The target was a HEPN domain-containing protein from Thermus, possibly a single domain of the full protein. Its site combined helices and loops, with many acidic side chains, some arginines and a patch of hydrophobic residues.

Target sequence: MRGEAERWLRRALEDLDAAFSLEASRHPDVLAFLAQQAVEKALKAVWVQLGLLPPRTHDLAYLWEEVEDKVKASLNPDHLDFLTRFGVQARYPDLEVLPEEAREALSLAQVLVAELRRWLHDR

The starting design was a 93-residue minibinder: MSLKEKFIKLWEEIAEGDVPEEVREEIMRKVYEGKPREAARIYKRADREKGDDFGLLLQGVVRYLESDDPEKRERGLRDMERLAKAIAEKRRQ

The two are predicted to dock like this:
Amino acid sequence: MRGEAERWLRRALEDLDAAFSLEASRHPDVLAFLAQQAVEKALKAVWVQLGLLPPRTHDLAYLWEEVEDKVKASLNPDHLDFLTRFGVQARYPDLEVLPEEAREALSLAQVLVAELRRWLHDR
Amino acid sequence: MSLKEKFIKLWEEIAEGDVPEEVREEIMRKVYEGKPREAARIYKRADREKGDDFGLLLQGVVRYLESDDPEKRERGLRDMERLAKAIAEKRRQ
């Protein structure tokens, strides 16, 4: 694994660990945000491992679709679109994150980061 | 106003004045075909070129509108109303 990709993956794992430290009933917005950030950083680690410059975007489906033909993993675009919302929603205070959405975001992020980490680890 | 009419009106408000007319027509065609996820993807591409994040939010909201759960559909409509208002407010600035 390239050193820069390892740094991105480490940051992704740190965000995921921070998300696990939160209670969805108390901090659903922050938890969901960290879940999205973990997946975003893991996807950027993949870009860097492939020798590509990751764009500045929170759009997880875009980050995946641009590299999916080079990665032996299968990520569901609907899960990526679900998570993407939480990376930008904090700027819109009238939109809420429900505790069950935060729990779902964390569960999905855990699976998605693990799949991307497996691919990265085999490099 | 029926739920269908309210849904169409919200889409018209979201697409109004923020994208080229041909893109707006494509969005509304998908809406009339009952394909809100495809409409949201078209909007996202145009919105991304402007550097805004409304398209990303909209994609997350419209999946609730396709849910089998009536409560999730109602929530999707409420979130879409809030998002349409936020878009309109930003465009006035």

The binder met the site with helices 3, 4 and 5. All structures and effects on binding here were computed rather than measured. Each step was built on, and compared with, the best design so far, called the reference.

The first step was F54Y in helix 4, where the binder's Phe54 rested against target Tyr92. Checked in silico, it looked like a wash. Tyr54 kept the same contact, suggesting that the added hydroxyl had little to offer, and the starting design remained the reference.

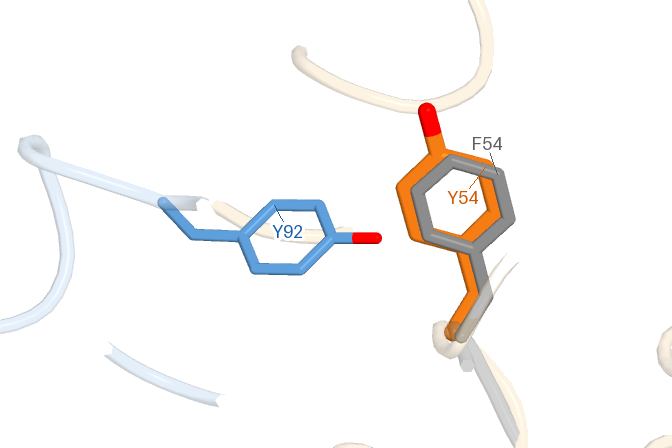
F54Y beside target Tyr92, with the old side chain in gray, the new one in orange and the target in blue. Each close-up shows one of several predicted models, with close polar atoms joined by dashes; a bond that most other predictions lack is treated as absent in the text.

The next step paired K44R in helix 3 with D53E in helix 4. Binder Lys44 formed a salt bridge with target Asp59, while binder Asp53 bridged to target Arg91 and touched Val88. The pair was classified as reducing predicted affinity and was dropped. Both bridges survived, and Arg44 even reached target Asp81, so the contacts did not readily explain the loss. Preserving charge did not make these larger side chains harmless.

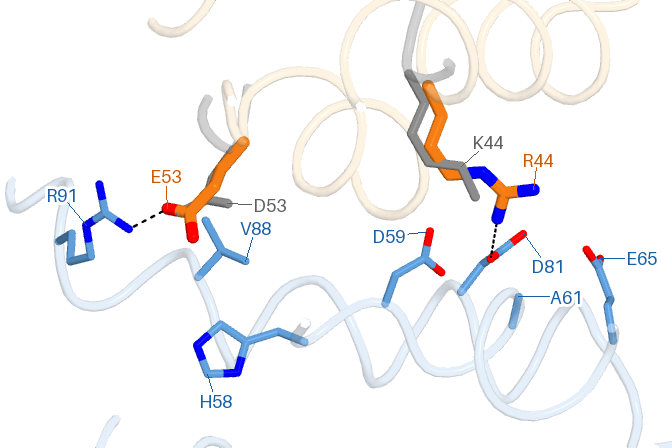
K44R and D53E with target Asp59, Asp81, Val88 and Arg91.

R82E reversed a charge in helix 5, where binder Arg82 lay against target Asp94 and Leu95. The predicted binding outcome, relative to the reference, was a wash. Glu82 still touched Leu95, and its negative charge near Asp94 was apparently tolerated. Arginine stayed.

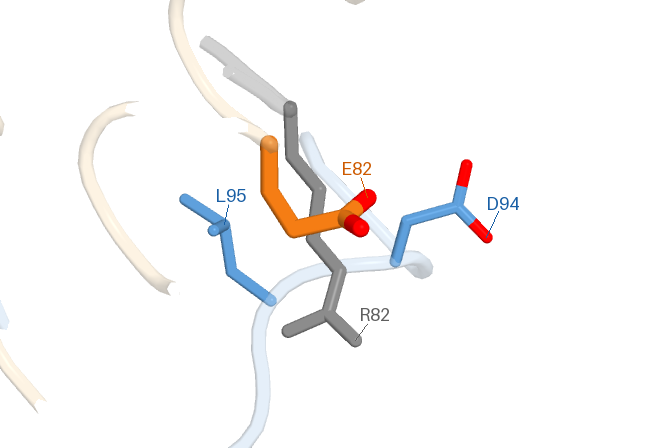
R82E near target Asp94 and Leu95.

R63A trimmed binder Arg63 in helix 4, which touched target Asp78 and Phe82 and hydrogen-bonded to the Asp78 backbone. In silico, this made no clear difference, and it was not kept. Ala63 had no lasting contact, but binder Tyr64 settled against Phe82 and binder Lys72 paired with target Glu104, perhaps compensating.

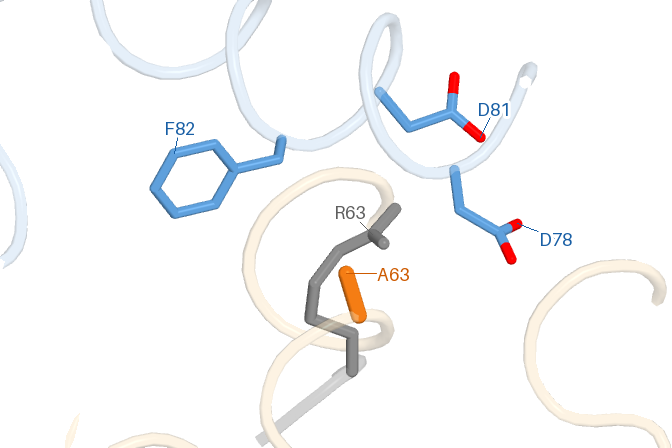
R63A with target Asp78, Asp81 and Phe82.

Q59T in helix 4 came together with A86I in helix 5. Binder Gln59 touched target Asp81, whereas binder Ala86 had no consistent partner. The prediction classed the pair as affinity-enhancing, and it became the reference. Thr59 still touched Asp81, Ile86 reached target Tyr92 and Leu95, and binder Arg41 gained a salt bridge to target Asp78. Covering hydrophobic loop residues with isoleucine was a plausible benefit, although neither substitution was tested alone.

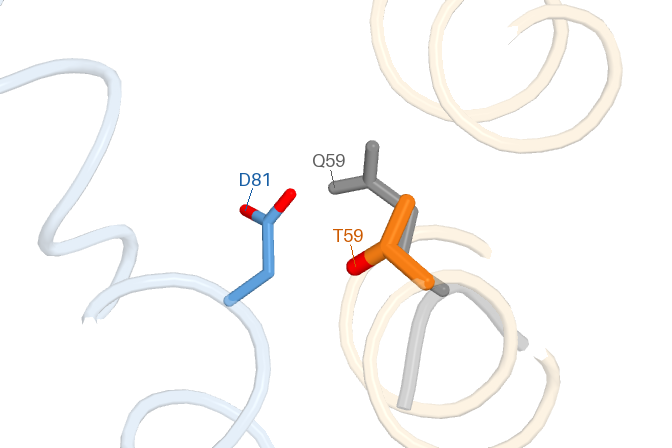
Q59T beside target Asp81.

R37K altered helix 3, where binder Arg37 lay against target Asp78 in a salt bridge. Against the reference, the outcome was a gain in predicted binding, and the substitution was carried forward. Lys37 made the same contacts, which left the advantage of its more compact charged group unexplained.

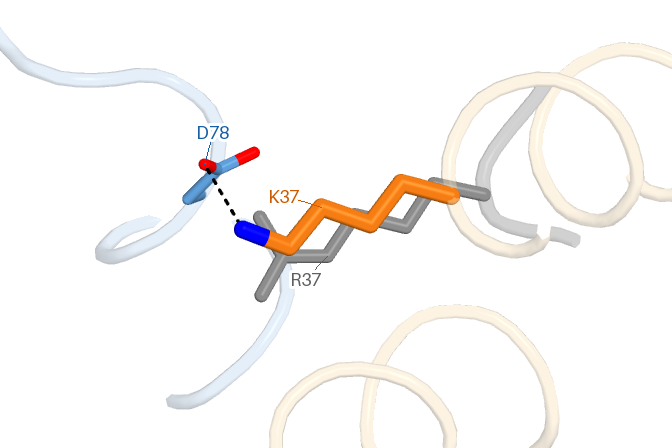
R37K beside target Asp78.

F54I and I86K followed together. Binder Phe54 by then only grazed target Tyr92, while binder Ile86 covered Tyr92 and Leu95. Checked in silico, the pair looked like a downgrade and was discarded. Ile54 contacted Tyr92, and Lys86 exchanged the hydrophobic contacts for a salt bridge with target Asp94. An exposed ion pair may have been poor compensation for that packing, though F54I or the lost bridge between binder Asp79 and target Arg85 could also have mattered.

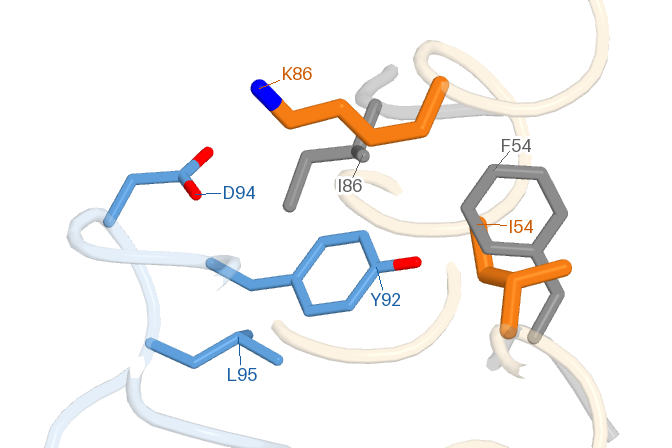
F54I and I86K with target Tyr92, Asp94 and Leu95.

D79N neutralized binder Asp79 in helix 5, which paired with target Arg85 but also sat near the negatively charged Glu101. Its computed classification was affinity-neutral, so the reference stood. Asn79 hydrogen-bonded to the backbone of target Glu96, and binder Arg82 bridged to that residue's side chain. These contacts and the relief from repulsion may have offset the lost attraction.

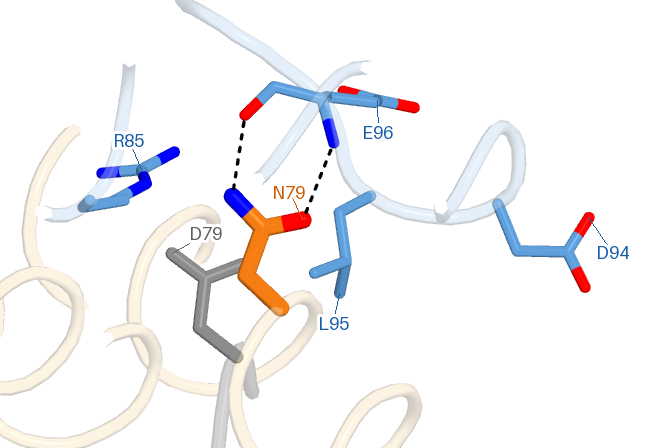
D79N with target Arg85, Asp94, Leu95 and Glu96.

The next step combined D79N with K4E in helix 1 and R78E in helix 5. Binder Asp79 lay near target Arg85 and Glu101 as before, while binder Lys4 and Arg78 made no sustained contact. The modelled binding outcome was a gain, and all three entered the reference. Neither glutamate engaged the target, Asn79 only brushed it, and binder Tyr64 moved its hydrogen bond from target Glu101 to Glu104. Since D79N alone had been neutral, one or both glutamates presumably contributed, by a route the contacts did not reveal.

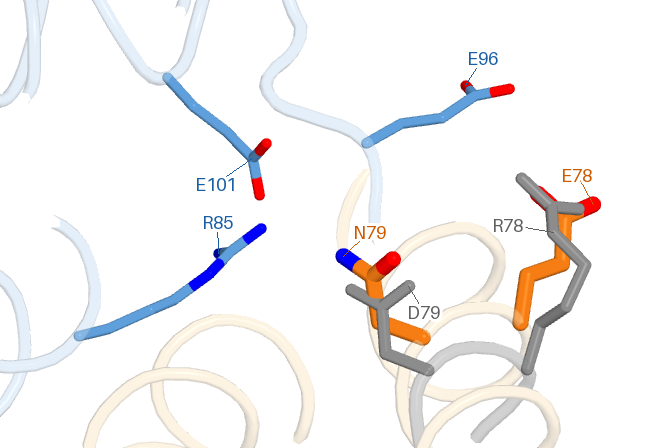
D79N and R78E with target Arg85, Glu96 and Glu101.

D53I replaced binder Asp53, which now touched target Val88 and Tyr92, bridged to Arg91 and hydrogen-bonded to Tyr92. In silico it looked like a downgrade, and aspartate stayed. Ile53 retained only the packing against Tyr92. A hydrocarbon side chain cannot supply either polar interaction, which probably accounted for the loss.

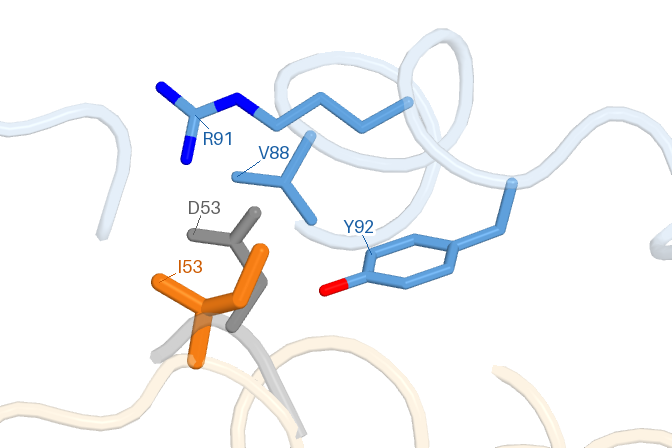
D53I with target Val88, Arg91 and Tyr92.

R75Y put an aromatic ring in helix 5, where binder Arg75 touched target Leu98 and paired with Glu100. The variant was predicted to be affinity-neutral and was not adopted. Tyr75 lay against target Leu98 and Glu101, hydrogen-bonding to Glu101 and the Glu96 backbone. Those bonds seemed to stand in for the salt bridge.

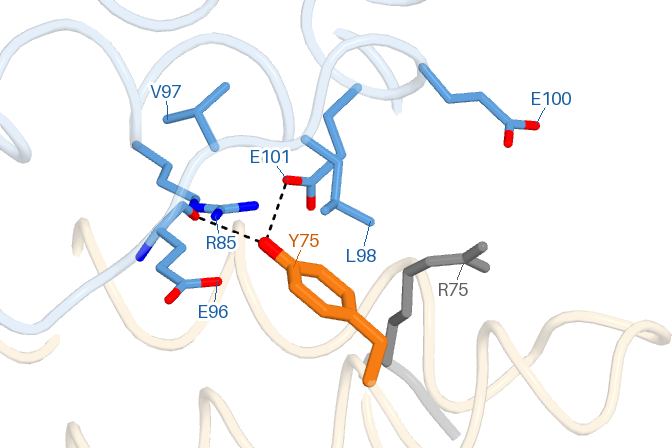
R75Y with target Glu96, Leu98, Glu100 and Glu101.

R63I revisited binder Arg63, which at this point touched target Phe82 and bridged to Glu104. Predicted binding showed a gain, making this the new reference. Ile63 nestled against target Asp78, Asp81 and Phe82, while binder Tyr64 also met Phe82 and binder Lys72 took over the Glu104 bridge. Those neighbors had made the same moves with alanine, without a gain, so isoleucine's own packing likely mattered, although the surrounding design had since changed.

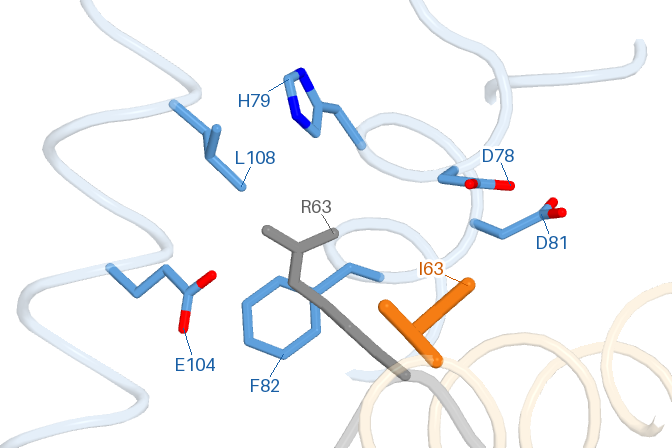
R63I with target Asp78, Asp81, Phe82 and Glu104.

R41K shortened binder Arg41 in helix 3, which bridged to target Asp78 and Asp81. Checked computationally, it looked like a wash, and arginine was retained. Lys41 merely skimmed Asp81, suggesting that the bridges had added little net benefit, as can happen when water competes for charged groups.

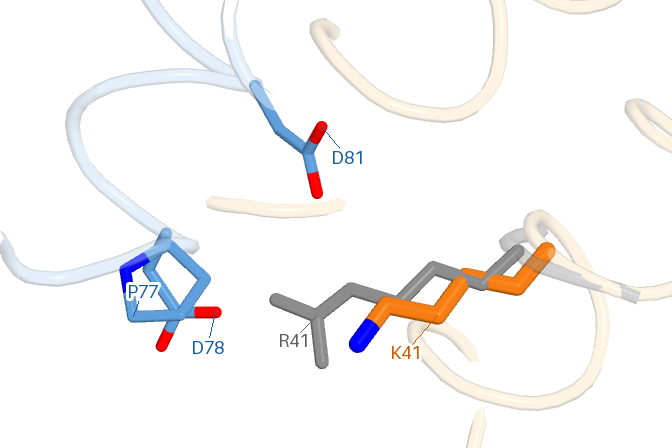
R41K with target Pro77, Asp78 and Asp81.

V61M lengthened binder Val61 in helix 4, which rested on target Arg85. The calculation classed it as affinity-neutral, leaving the reference unchanged. Met61 touched target Leu95 instead, apparently an even trade.

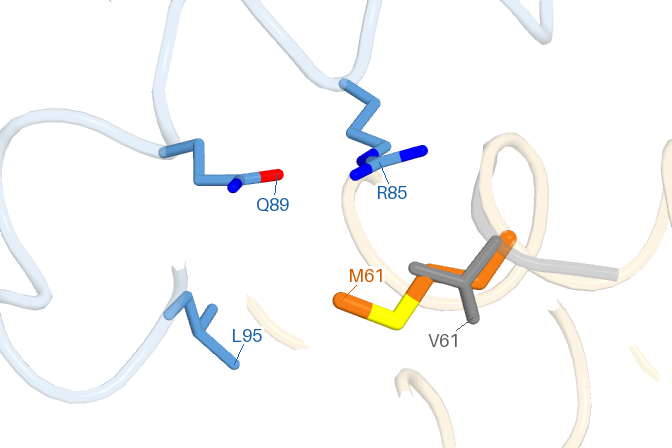
V61M with target Arg85, Gln89 and Leu95.

R75F returned to binder Arg75. In this reference it lay against target Leu98, bridged to Glu101 and hydrogen-bonded to the Glu96 backbone, close to the like charge of Arg85. The predicted binding outcome was a large loss, and the substitution was rejected. Phe75 kept only the Leu98 contact. Tyrosine, which differs by a hydroxyl, had been tolerated in an earlier reference, so this position appeared to need a hydrogen-bond donor more than a positive charge.

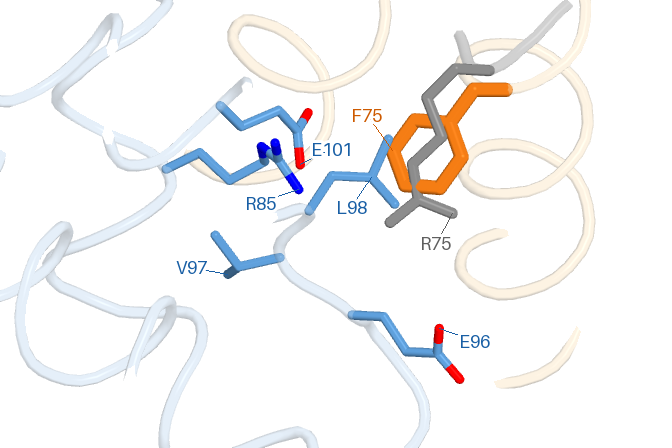
R75F with target Arg85, Glu96, Leu98 and Glu101.

V61I added a carbon to binder Val61, still resting on target Arg85. In silico it looked about even, and valine stayed. Ile61 made only glancing contact with Arg85, which, like the methionine result, suggested that little depended on this packing.

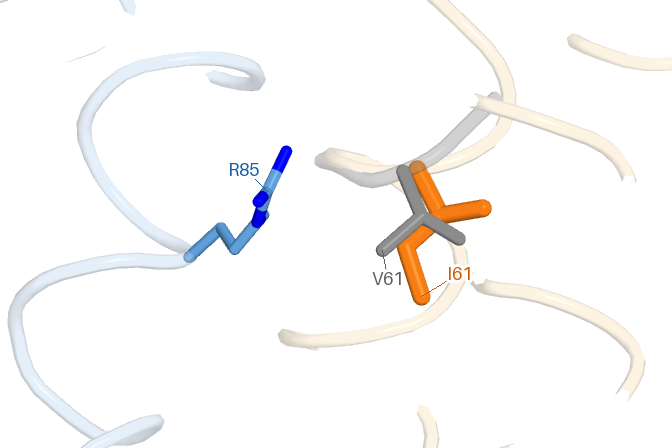
V61I beside target Arg85.

The best design overall was the reference established by R63I, carrying K4E, R37K, Q59T, R63I, R78E, D79N and A86I. Its predicted binding was far better than that of the start, and its interface was modelled with confidence.

Final sequence: MSLEEKFIKLWEEIAEGDVPEEVREEIMRKVYEGKPKEAARIYKRADREKGDDFGLLLTGVVIYLESDDPEKRERGLENMERLAKIIAEKRRQ

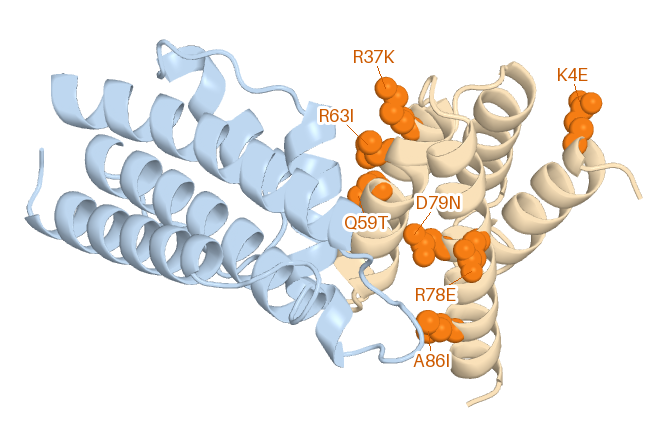
The final complex, with the target in pale blue, the binder in pale orange and side chains that differ from the start as orange spheres.

For this target, the predictions favored a positive face on binder helix 3, with Lys37, Arg41, Lys44 and Arg48 opposite target Asp59, Asp78 and Asp81. Lysine was preferred to arginine at 37, while either served at 41. They also favored hydrophobic cover: binder Phe54, Leu56, Leu57 and Ile86 over the patch formed by target Val88, Tyr92 and Leu95, and binder Ile63 and Tyr64 over target Phe82. Binder position 61 accepted valine, methionine or isoleucine.

Alongside that packing, the predictions favored specific polar groups on the binder: aspartate at 53 for target Arg91 and Tyr92, and a hydrogen-bond donor, arginine or tyrosine, at 75 for target Glu96 and Glu101. They argued against purely hydrophobic side chains at those two positions, and against the pairs K44R with D53E and F54I with I86K, whose new salt bridges did not prevent a loss in predicted binding.